Picture a phenylalanine standing in a loop of the target, its greasy ring exposed to whatever comes to bind. Around it lies a mixed surface: leucines and valines, with arginines on one side and acidic residues on another. The question for this talk is what a binder should place against that surface.

The target is an ISL3 family transposase protein from Actinomycetota, possibly one domain of it. The binder is a minibinder of 63 residues. Every structure and every verdict here comes from computation, and no experiment stands behind any of them.

The target sequence: MRLTRVLHRQAGLERAAVEGVRLDDDTDGEVLVISARPRKGAARRCGRCRARAPWYDRGWGRRWWRHLDFGTLRVVIEAAVPRVDCAEHGPTVIAVPWARHGARFTTAFEDTAAWLAARTSASAVTGLLRIAWRSVVAIVGRAVDAAAGADRLAGLKRIGIDEVAYGKGHAT

The starting binder: GKKEEIIFYASQIAFATEVLAVIEAQRSSGGSDSSEERELLDKLEKIAVKTFEESLKAIEELL

Backbone model:
């Protein structure tokens, strides 16, 4: 289905396989549900460190991540999240290509929220994304931490940038 | 600020335009869609048109 290819590209699901697309109704209106899974090459990795690890169990069923709205239509990604037995972290849900570990929103949603939050009013961010400001604060924290993650910070530390400099963007 | 809000709405227009193009291409190919798939495409088309129109109006009001 060509529509799934567009949704795949827009949602940042290029390293995922789309299993189906459906419309559901809920109390807040219609929801587009994109069922997905990691491609075989991306599967079976620890959600915390992305190291390959043996399967542990099927986990606790399916999870949902809020993605960016399409106009008035809410969009969610739905997937099973089995666990792997990570050598460093023990039993941990798998990494998924569309979201950071522990997030309830897609990476695309979080990056959009962080970009807007740095550049416009709180009322604009909460209105455009249809979320509470408390959610924006939590999302921004994860997006900033991910941008400053070990791989990215390793390069910055070699040029003399440290974790104190990482925090100064909040003080303005 | 207003520039970032305009960029947000412009991205919604771009996405809505892409969705409409894909729907038109799918219908023109003459595929044997299920009634459920046709209903999905019809609804997404209406939402894409509305999104395009509302986003354009929002940009005009910010200028």
């Amino acid at each position: 289905m060509r529509l799934t290819r567009v949704l795949h590209r827009q949602a940042g699901l290029e390293r995922a396989a789309v299993e189906g697309v459906r419309l559901d109704d809920d109390t807040d209106g219609e929801v587009l549900v994109i069922s997905a899974r990691p491609r075989k090459g991306a599967a079976r990795r620890c959600g915390r460190c992305r190291a390959r690890a043996p399967w542990y169990d099927r986990g606790w069923g399916r999870r949902w991540w809020r993605h960016l709205d399409f106009g008035t239509l809410r969009v969610v990604i739905e997937a099973a999240v089995p666990r792997v037995d990570c050598a460093e972290h023990g039993p941990t849900v798998i990494a998924v290509p569309w979201a950071r570990h522990g997030a309830r929103f897609t990476t695309a949603f979080e990056d959009t929220a962080a970009w807007l939050a740095a550049r416009t009013s709180a009322s604009a961010v909460t209105g455009l994304l249809r979320i509470a400001w408390r959610s924006v604060v939590a999302i921004v924290g994860r997006a900033v931490d991910a941008a400053a993650g070990a791989d990215r910070l390793a390069g910055l530390k070699r040029i003399g940038i440290d974790e104190v400099a990482y925090g100064k963007g909040h003080a303005t | 600020g207003k520039k970032e809000e305009i960029i947000f709405y412009a991205s919604q227009i771009a996405f809505a335009t892409e969705v409409l193009a894909v729907i038109e291409a799918q219908r023109s190919s003459g595929g044997s869609d299920s009634s459920e798939e046709r209903e999905l495409l019809d609804k997404l088309e209406k939402i894409a048109v509305k999104t395009f129109e509302e986003s354009l109006k929002a940009i005009e009001e910010l200028l």

That phenylalanine is target Phe70. In the starting model, two binder helices cover it: Phe15 and Val19 from the first, Leu44, Ile47 and Ala48 from the second. Nearby, binder Glu18 forms a salt bridge with target Arg9, and binder Lys43 forms one with target Glu30. At the far end of the first helix, Val22 packs on target Arg2, Leu3 and Val6. The starting binder is our first current lead.

The first round makes one edit on the second helix, threonine 51 to valine. Predicted affinity is essentially unchanged, and the current lead stays. Thr51 rests on target Gly71; Val51 touches Gly71 and Phe70. Elsewhere, binder Val19 loses its contact with Phe70, so the extra greasy contact may simply be offset.

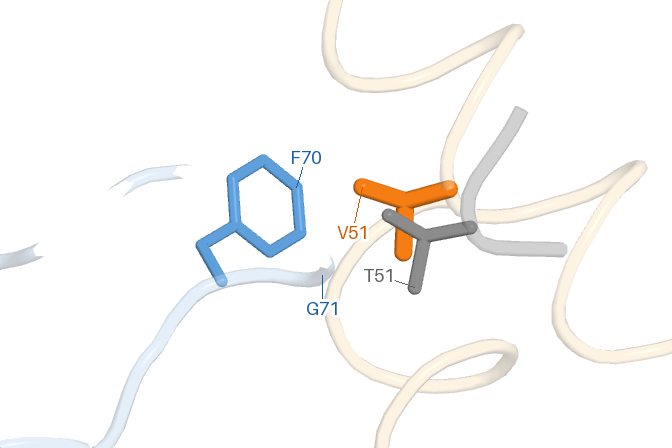
Threonine 51 to valine, with target Phe70 and Gly71; the old side chain is gray, the new one orange and the target's residues blue. Throughout, dashed lines are the polar contacts of just the one model drawn; the discussion ignores those that don't recur across predictions.

The next round combines three edits: glutamate 4 to aspartate, valine 22 to alanine, and leucine 40 to phenylalanine. Together they are predicted to strengthen binding, and this design becomes the current lead. Asp4 keeps the contacts of Glu4 with target Trp115 and Arg119. Ala22 is smaller and holds only Leu3. On the second helix, Leu40 touched Leu23 alone, while Phe40 reaches Val21, Arg22, Leu23 and Leu32. The larger aromatic surface probably helps, though the three edits are not separated.

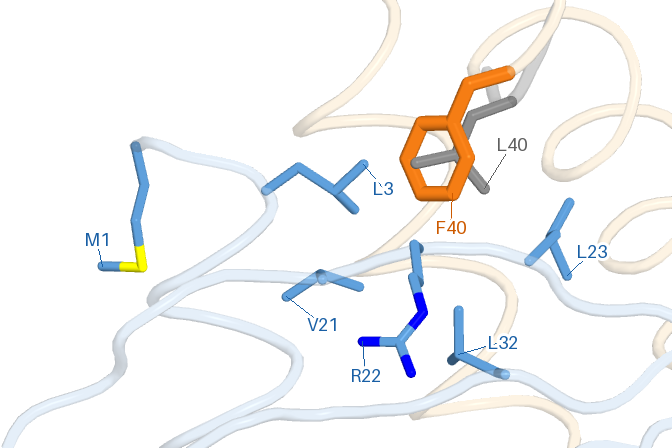
Leucine 40 to phenylalanine, with target Met1, Leu3, Val21, Arg22, Leu23 and Leu32.

Now a single edit on the first helix, isoleucine 23 to phenylalanine. The model finds it strongly harmful, and the current lead stands. Ile23 packs on target Leu3, and so does Phe23. The losses lie around it: Gln12 gives up its hydrogen bond to the backbone of Gly71, Ala16 leaves Phe70, and Ala22 leaves Leu3. Perhaps the bulkier ring doesn't fit without shifting its neighbours.

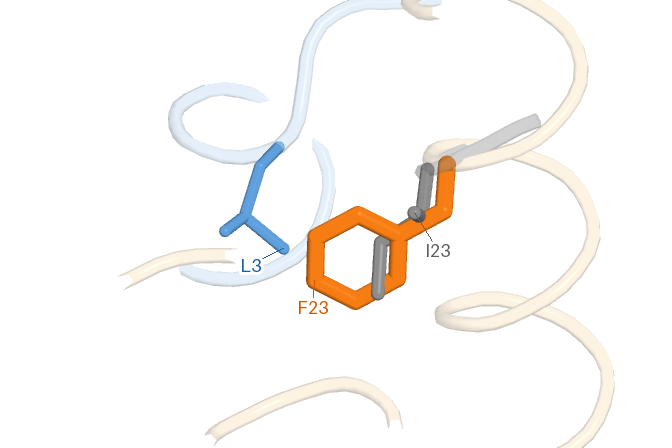
Isoleucine 23 to phenylalanine beside target Leu3, with the old binder laid onto the new pose.

Four edits follow, all on the first helix: phenylalanine 8 to valine, glutamine 12 to tryptophan, valine 19 to tryptophan, and alanine 25 to tyrosine. This set is far less likely to bind, by the model, so the current lead is kept. Phe8 had touched target Thr112, Leu116, Leu128 and Leu129; Val8 keeps only Leu128. Trp12 loses the hydrogen bond to Gly71. Yet Trp19 gains contacts with Leu7, Leu32 and Leu73 while keeping Phe70, and Tyr25 packs on Met1 and Arg2. More contact does not rescue the design. The added bulk may strain the fit, but the round can't say which edit does the damage.

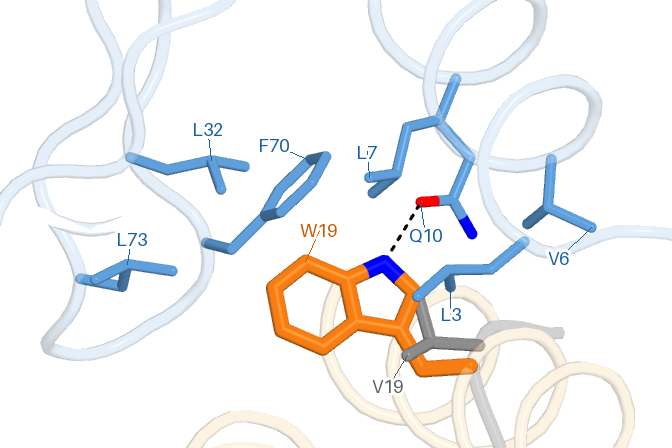
Valine 19 to tryptophan, with target Leu3, Val6, Leu7, Gln10, Leu32, Phe70 and Leu73.

Another set of four: phenylalanine 15 to glutamine, valine 19 to isoleucine, glutamine 26 to aspartate, and lysine 43 to arginine. Predicted affinity rises, and the current lead changes hands. Phe15 packed on Val6, Leu7, Gln10 and Phe70; Gln15 keeps Gln10 and Phe70, and its backbone now hydrogen-bonds to Gln10. Ile19 spreads from Phe70 onto Leu3, Leu7 and Gln10. Asp26 packs on Met1 and Arg2 and hydrogen-bonds to the backbone of Arg2 and Leu3, where Gln26 hardly made contact. Arg43 keeps the salt bridge to Glu30 and adds one to Asp25. Better-matched charge is a plausible part of the gain, but the credit belongs to the set.

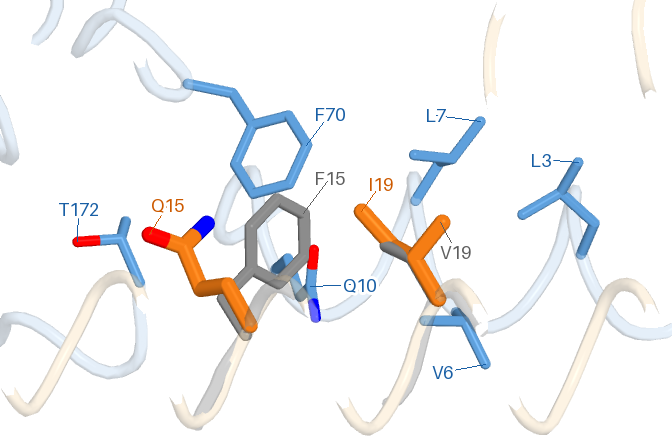
Phenylalanine 15 to glutamine and valine 19 to isoleucine, with target Leu3, Val6, Leu7, Gln10, Phe70 and Thr172.

From that design, the next round tries phenylalanine 8 to methionine, tyrosine 9 to histidine, isoleucine 23 to aspartate, and leucine 44 to alanine. Predicted affinity falls sharply, and the current lead remains. The model no longer places this variant reliably, so there are no new contacts to read. In the lead, Phe8 and Tyr9 sit on Leu128, Ile23 on Leu3, and Leu44 on Leu3 and Leu7. A charge at 23 and a small side chain at 44 both look poorly suited to greasy neighbours, but which edit matters most is unknown.

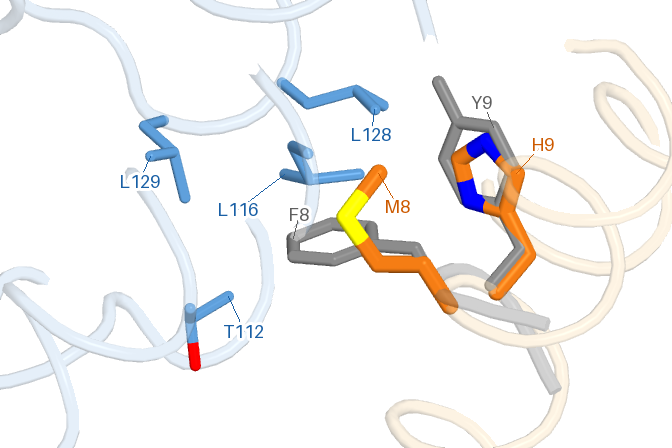
Phenylalanine 8 to methionine and tyrosine 9 to histidine, the variant laid onto the earlier design's pose, with target Thr112, Leu116, Leu128 and Leu129.

Position 8 returns on its own: phenylalanine 8 to tyrosine. This one is predicted to be harmless, neither gain nor loss, and the lead is unchanged. Tyr8 still packs on Leu128 and Leu129, and adds Thr112. The aromatic ring is retained, which probably explains why so little changes.

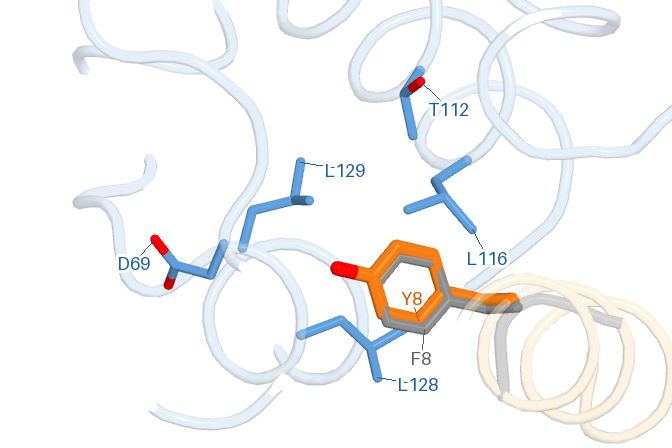
Phenylalanine 8 to tyrosine, with target Asp69, Thr112, Leu116, Leu128 and Leu129.

Next come glycine 1 to alanine, serine 11 to threonine, alanine 22 to glycine, and alanine 48 to histidine. The set is predicted to weaken binding, and we stay with the current lead. Ala1 keeps the backbone hydrogen bond with Arg119, position 11 has no steady contact either way, and His48 still packs on Phe70. Ala22, though, packs on Arg2, Leu3 and Val6, and Gly22 only grazes them. Losing that small greasy side chain may contribute. Gln12 also loses its hydrogen bond to Gly71, so the cause remains shared.

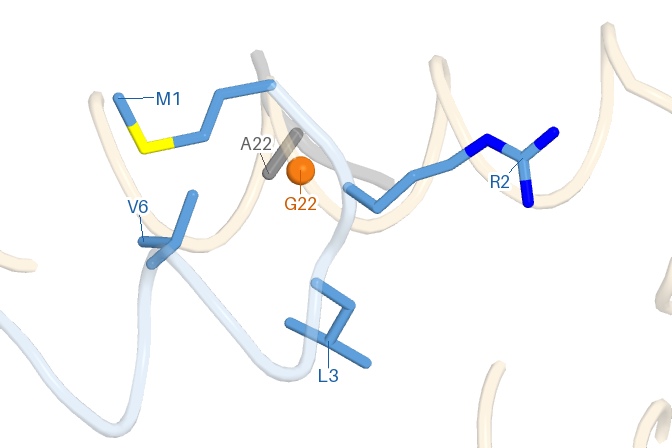
Alanine 22 to glycine, with target Met1, Arg2, Leu3 and Val6.

The following round changes serine 11 to methionine, glutamine 15 to leucine, alanine 16 to leucine, and glutamate 18 to aspartate. By the model this design is less likely to bind, and the lead holds. Leu15 still packs on Gln10 and Phe70, but the backbone hydrogen bond to Gln10 is gone. Leu16, despite its size, has a weaker hold on Phe70 than Ala16. Asp18 keeps the salt bridge with Arg9 but loses Val6 and the hydrogen bond to Gln10, perhaps because it is shorter than glutamate.

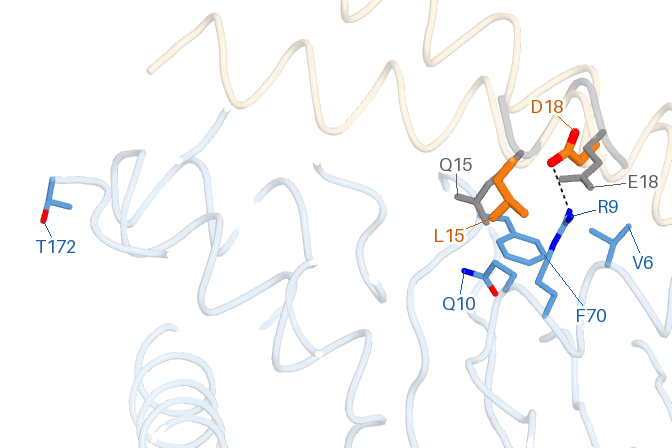
Glutamine 15 to leucine and glutamate 18 to aspartate, with target Val6, Arg9, Gln10, Phe70 and Thr172.

Position 18 now gets an edit to itself, glutamate 18 to lysine. It is predicted to be harmful, and the current lead survives. Glu18 packs on Val6, pairs with Arg9 and hydrogen-bonds to Gln10. Lys18 drops all three and forms a salt bridge with target Glu163 instead. A positive charge would repel Arg9, which likely accounts for the move.

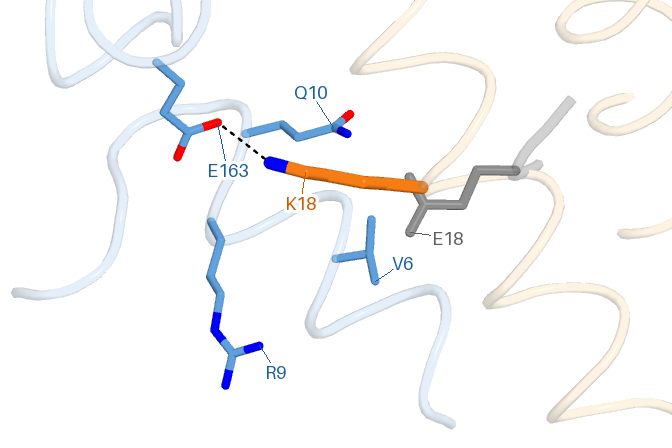
Glutamate 18 to lysine, with target Val6, Arg9, Gln10 and Glu163.

A subtler test: aspartate 26 to glutamate, same charge, one carbon longer. Even so, predicted affinity falls, and the lead is not replaced. Asp26 packs on Met1 and Arg2 and hydrogen-bonds to the backbone of Arg2 and Leu3; Glu26 retains only Met1. Charge alone doesn't seem to be enough here; the shorter side chain appears to fit better.

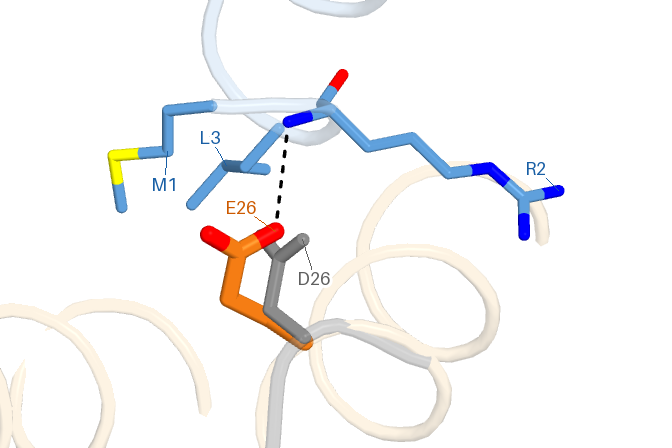
Aspartate 26 to glutamate, with target Met1, Arg2 and Leu3.

Three edits next: aspartate 4 to leucine, leucine 41 to valine, and arginine 43 to isoleucine. The set is predicted to weaken binding severely, so the current lead carries on. Again the model gives no dependable pose. What is at stake is clear from the lead: Asp4 packs on Trp115 and Arg119, and Arg43 pairs with Asp25 and Glu30. Two charged side chains become greasy ones, a likely cost, though not a divisible one.

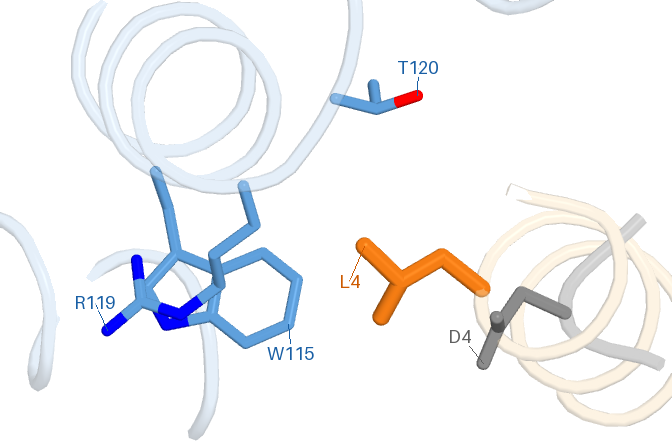
Aspartate 4 to leucine, with target Trp115, Arg119 and Thr120.

Then serine 11 to threonine, alanine 22 to tyrosine, and isoleucine 47 to leucine. The model makes this far less likely to bind, and the lead is retained. No trustworthy pose emerges here either. Ala22 sits against Arg2, Leu3 and Val6, and a tyrosine may be too large for that spot. Ile47, on Phe70 and Leu73, changes too, so the blame is not settled.

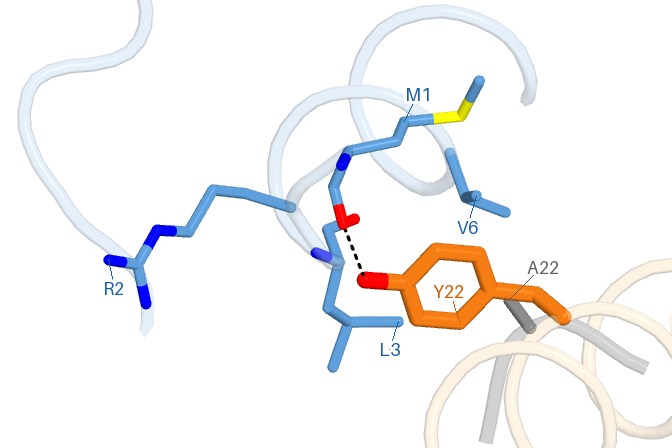
Alanine 22 to tyrosine, with target Met1, Arg2, Leu3 and Val6.

Arginine 43 to isoleucine now appears alone. Predicted affinity falls, and the current lead stays in place. Ile43 still packs on Leu23, but both salt bridges, to Asp25 and Glu30, disappear. Leu41 and Leu44 pick up greasy contacts with Leu3 and Leu23 respectively, without making up the difference. The lost charge pairing is the natural suspect.

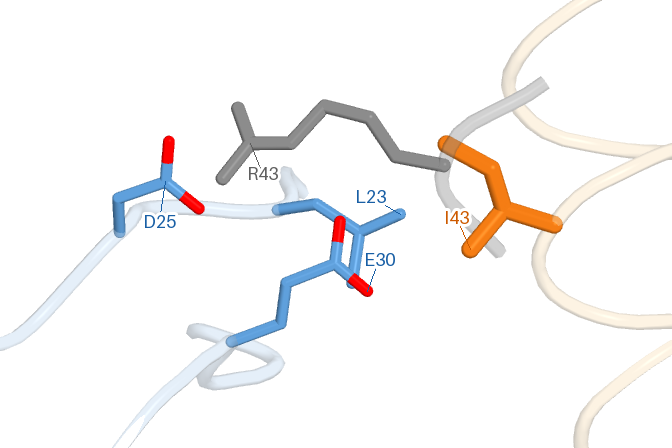
Arginine 43 to isoleucine, with target Leu23, Asp25 and Glu30.

Another group: isoleucine 19 to valine, alanine 22 to leucine, aspartate 26 to arginine, and phenylalanine 40 to leucine. It is predicted to be badly harmful, and the lead does not move. The pose is unreliable, so only the old contacts can guide us. Asp26 lies against Arg2, where an arginine would bring like charge to like; Phe40 covers a broad greasy patch that leucine would fill less fully. Either could matter, and the round does not separate them.

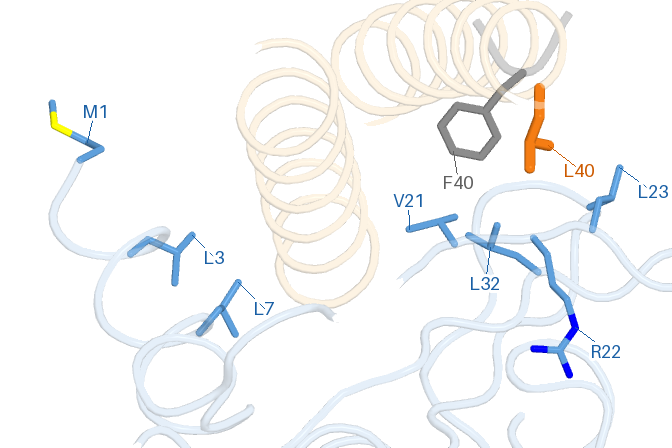
Phenylalanine 40 to leucine, with target Met1, Leu3, Leu7, Val21, Arg22, Leu23 and Leu32.

One more single edit, leucine 44 to methionine. It is predicted to strengthen binding, and it becomes the current lead. Leu44 packs on Leu3 and Leu7; Met44 keeps both and adds Leu23 and Leu73. Its longer, flexible side chain plausibly lets it reach more of the greasy surface.

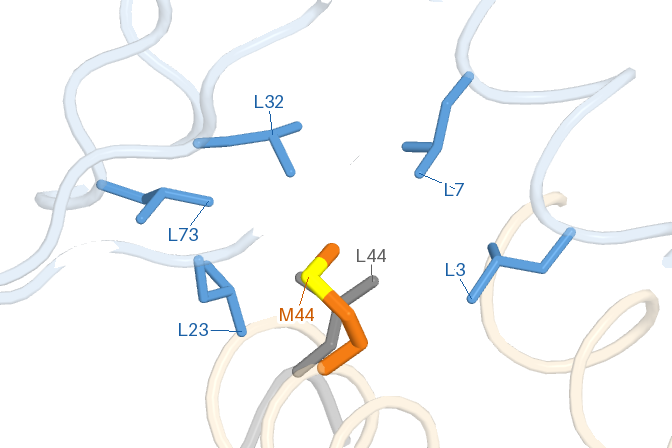
Leucine 44 to methionine, with target Leu3, Leu7, Leu23, Leu32 and Leu73.

That design finishes as the best overall, with predicted affinity far above the start.

The final binder: GKKDEIIFYASQIAQATEILAAIEADRSSGGSDSSEEREFLDRMEKIAVKTFEESLKAIEELL

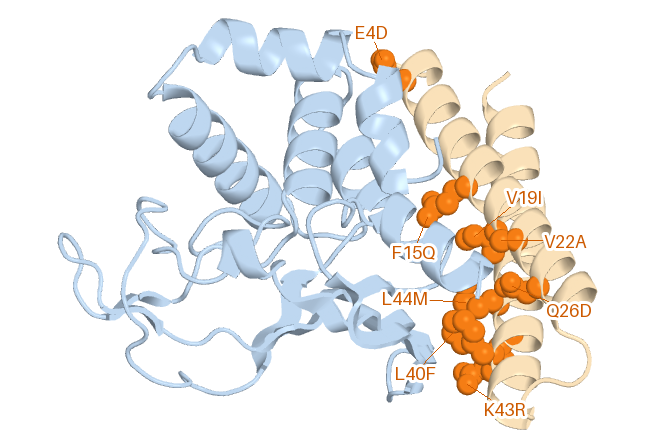
The whole final complex, target pale blue and binder pale orange, with the side chains that differ from the start shown as orange spheres.

So what does this target want? The predictions favor greasy side chains of the right size over its hydrophobic patch. Methionine at 44 is the clearest case, tested alone. Phenylalanine at 40 and isoleucine at 19 look good, but both arrived in company. At 8, phenylalanine and tyrosine serve equally well. Position 23 prefers isoleucine to phenylalanine, and alanine at 22 sits in the best design, while glycine, leucine and tyrosine there appear only in losing groups.

Charge has to match its surroundings. The predictions favor glutamate at 18 facing Arg9, arginine at 43 facing Asp25 and Glu30, and aspartate at 26 by Arg2 and the nearby backbone. Single edits support each: lysine at 18, isoleucine at 43 and even glutamate at 26 all do worse. Position 51, by contrast, accepts threonine or valine.

What to avoid, then, is reversed charge beside Arg9, lost charge beside Asp25 and Glu30, and extra bulk at 23. Be wary, too, of counting contacts: the tryptophan at 19 touched plenty, in a design the model marked far down.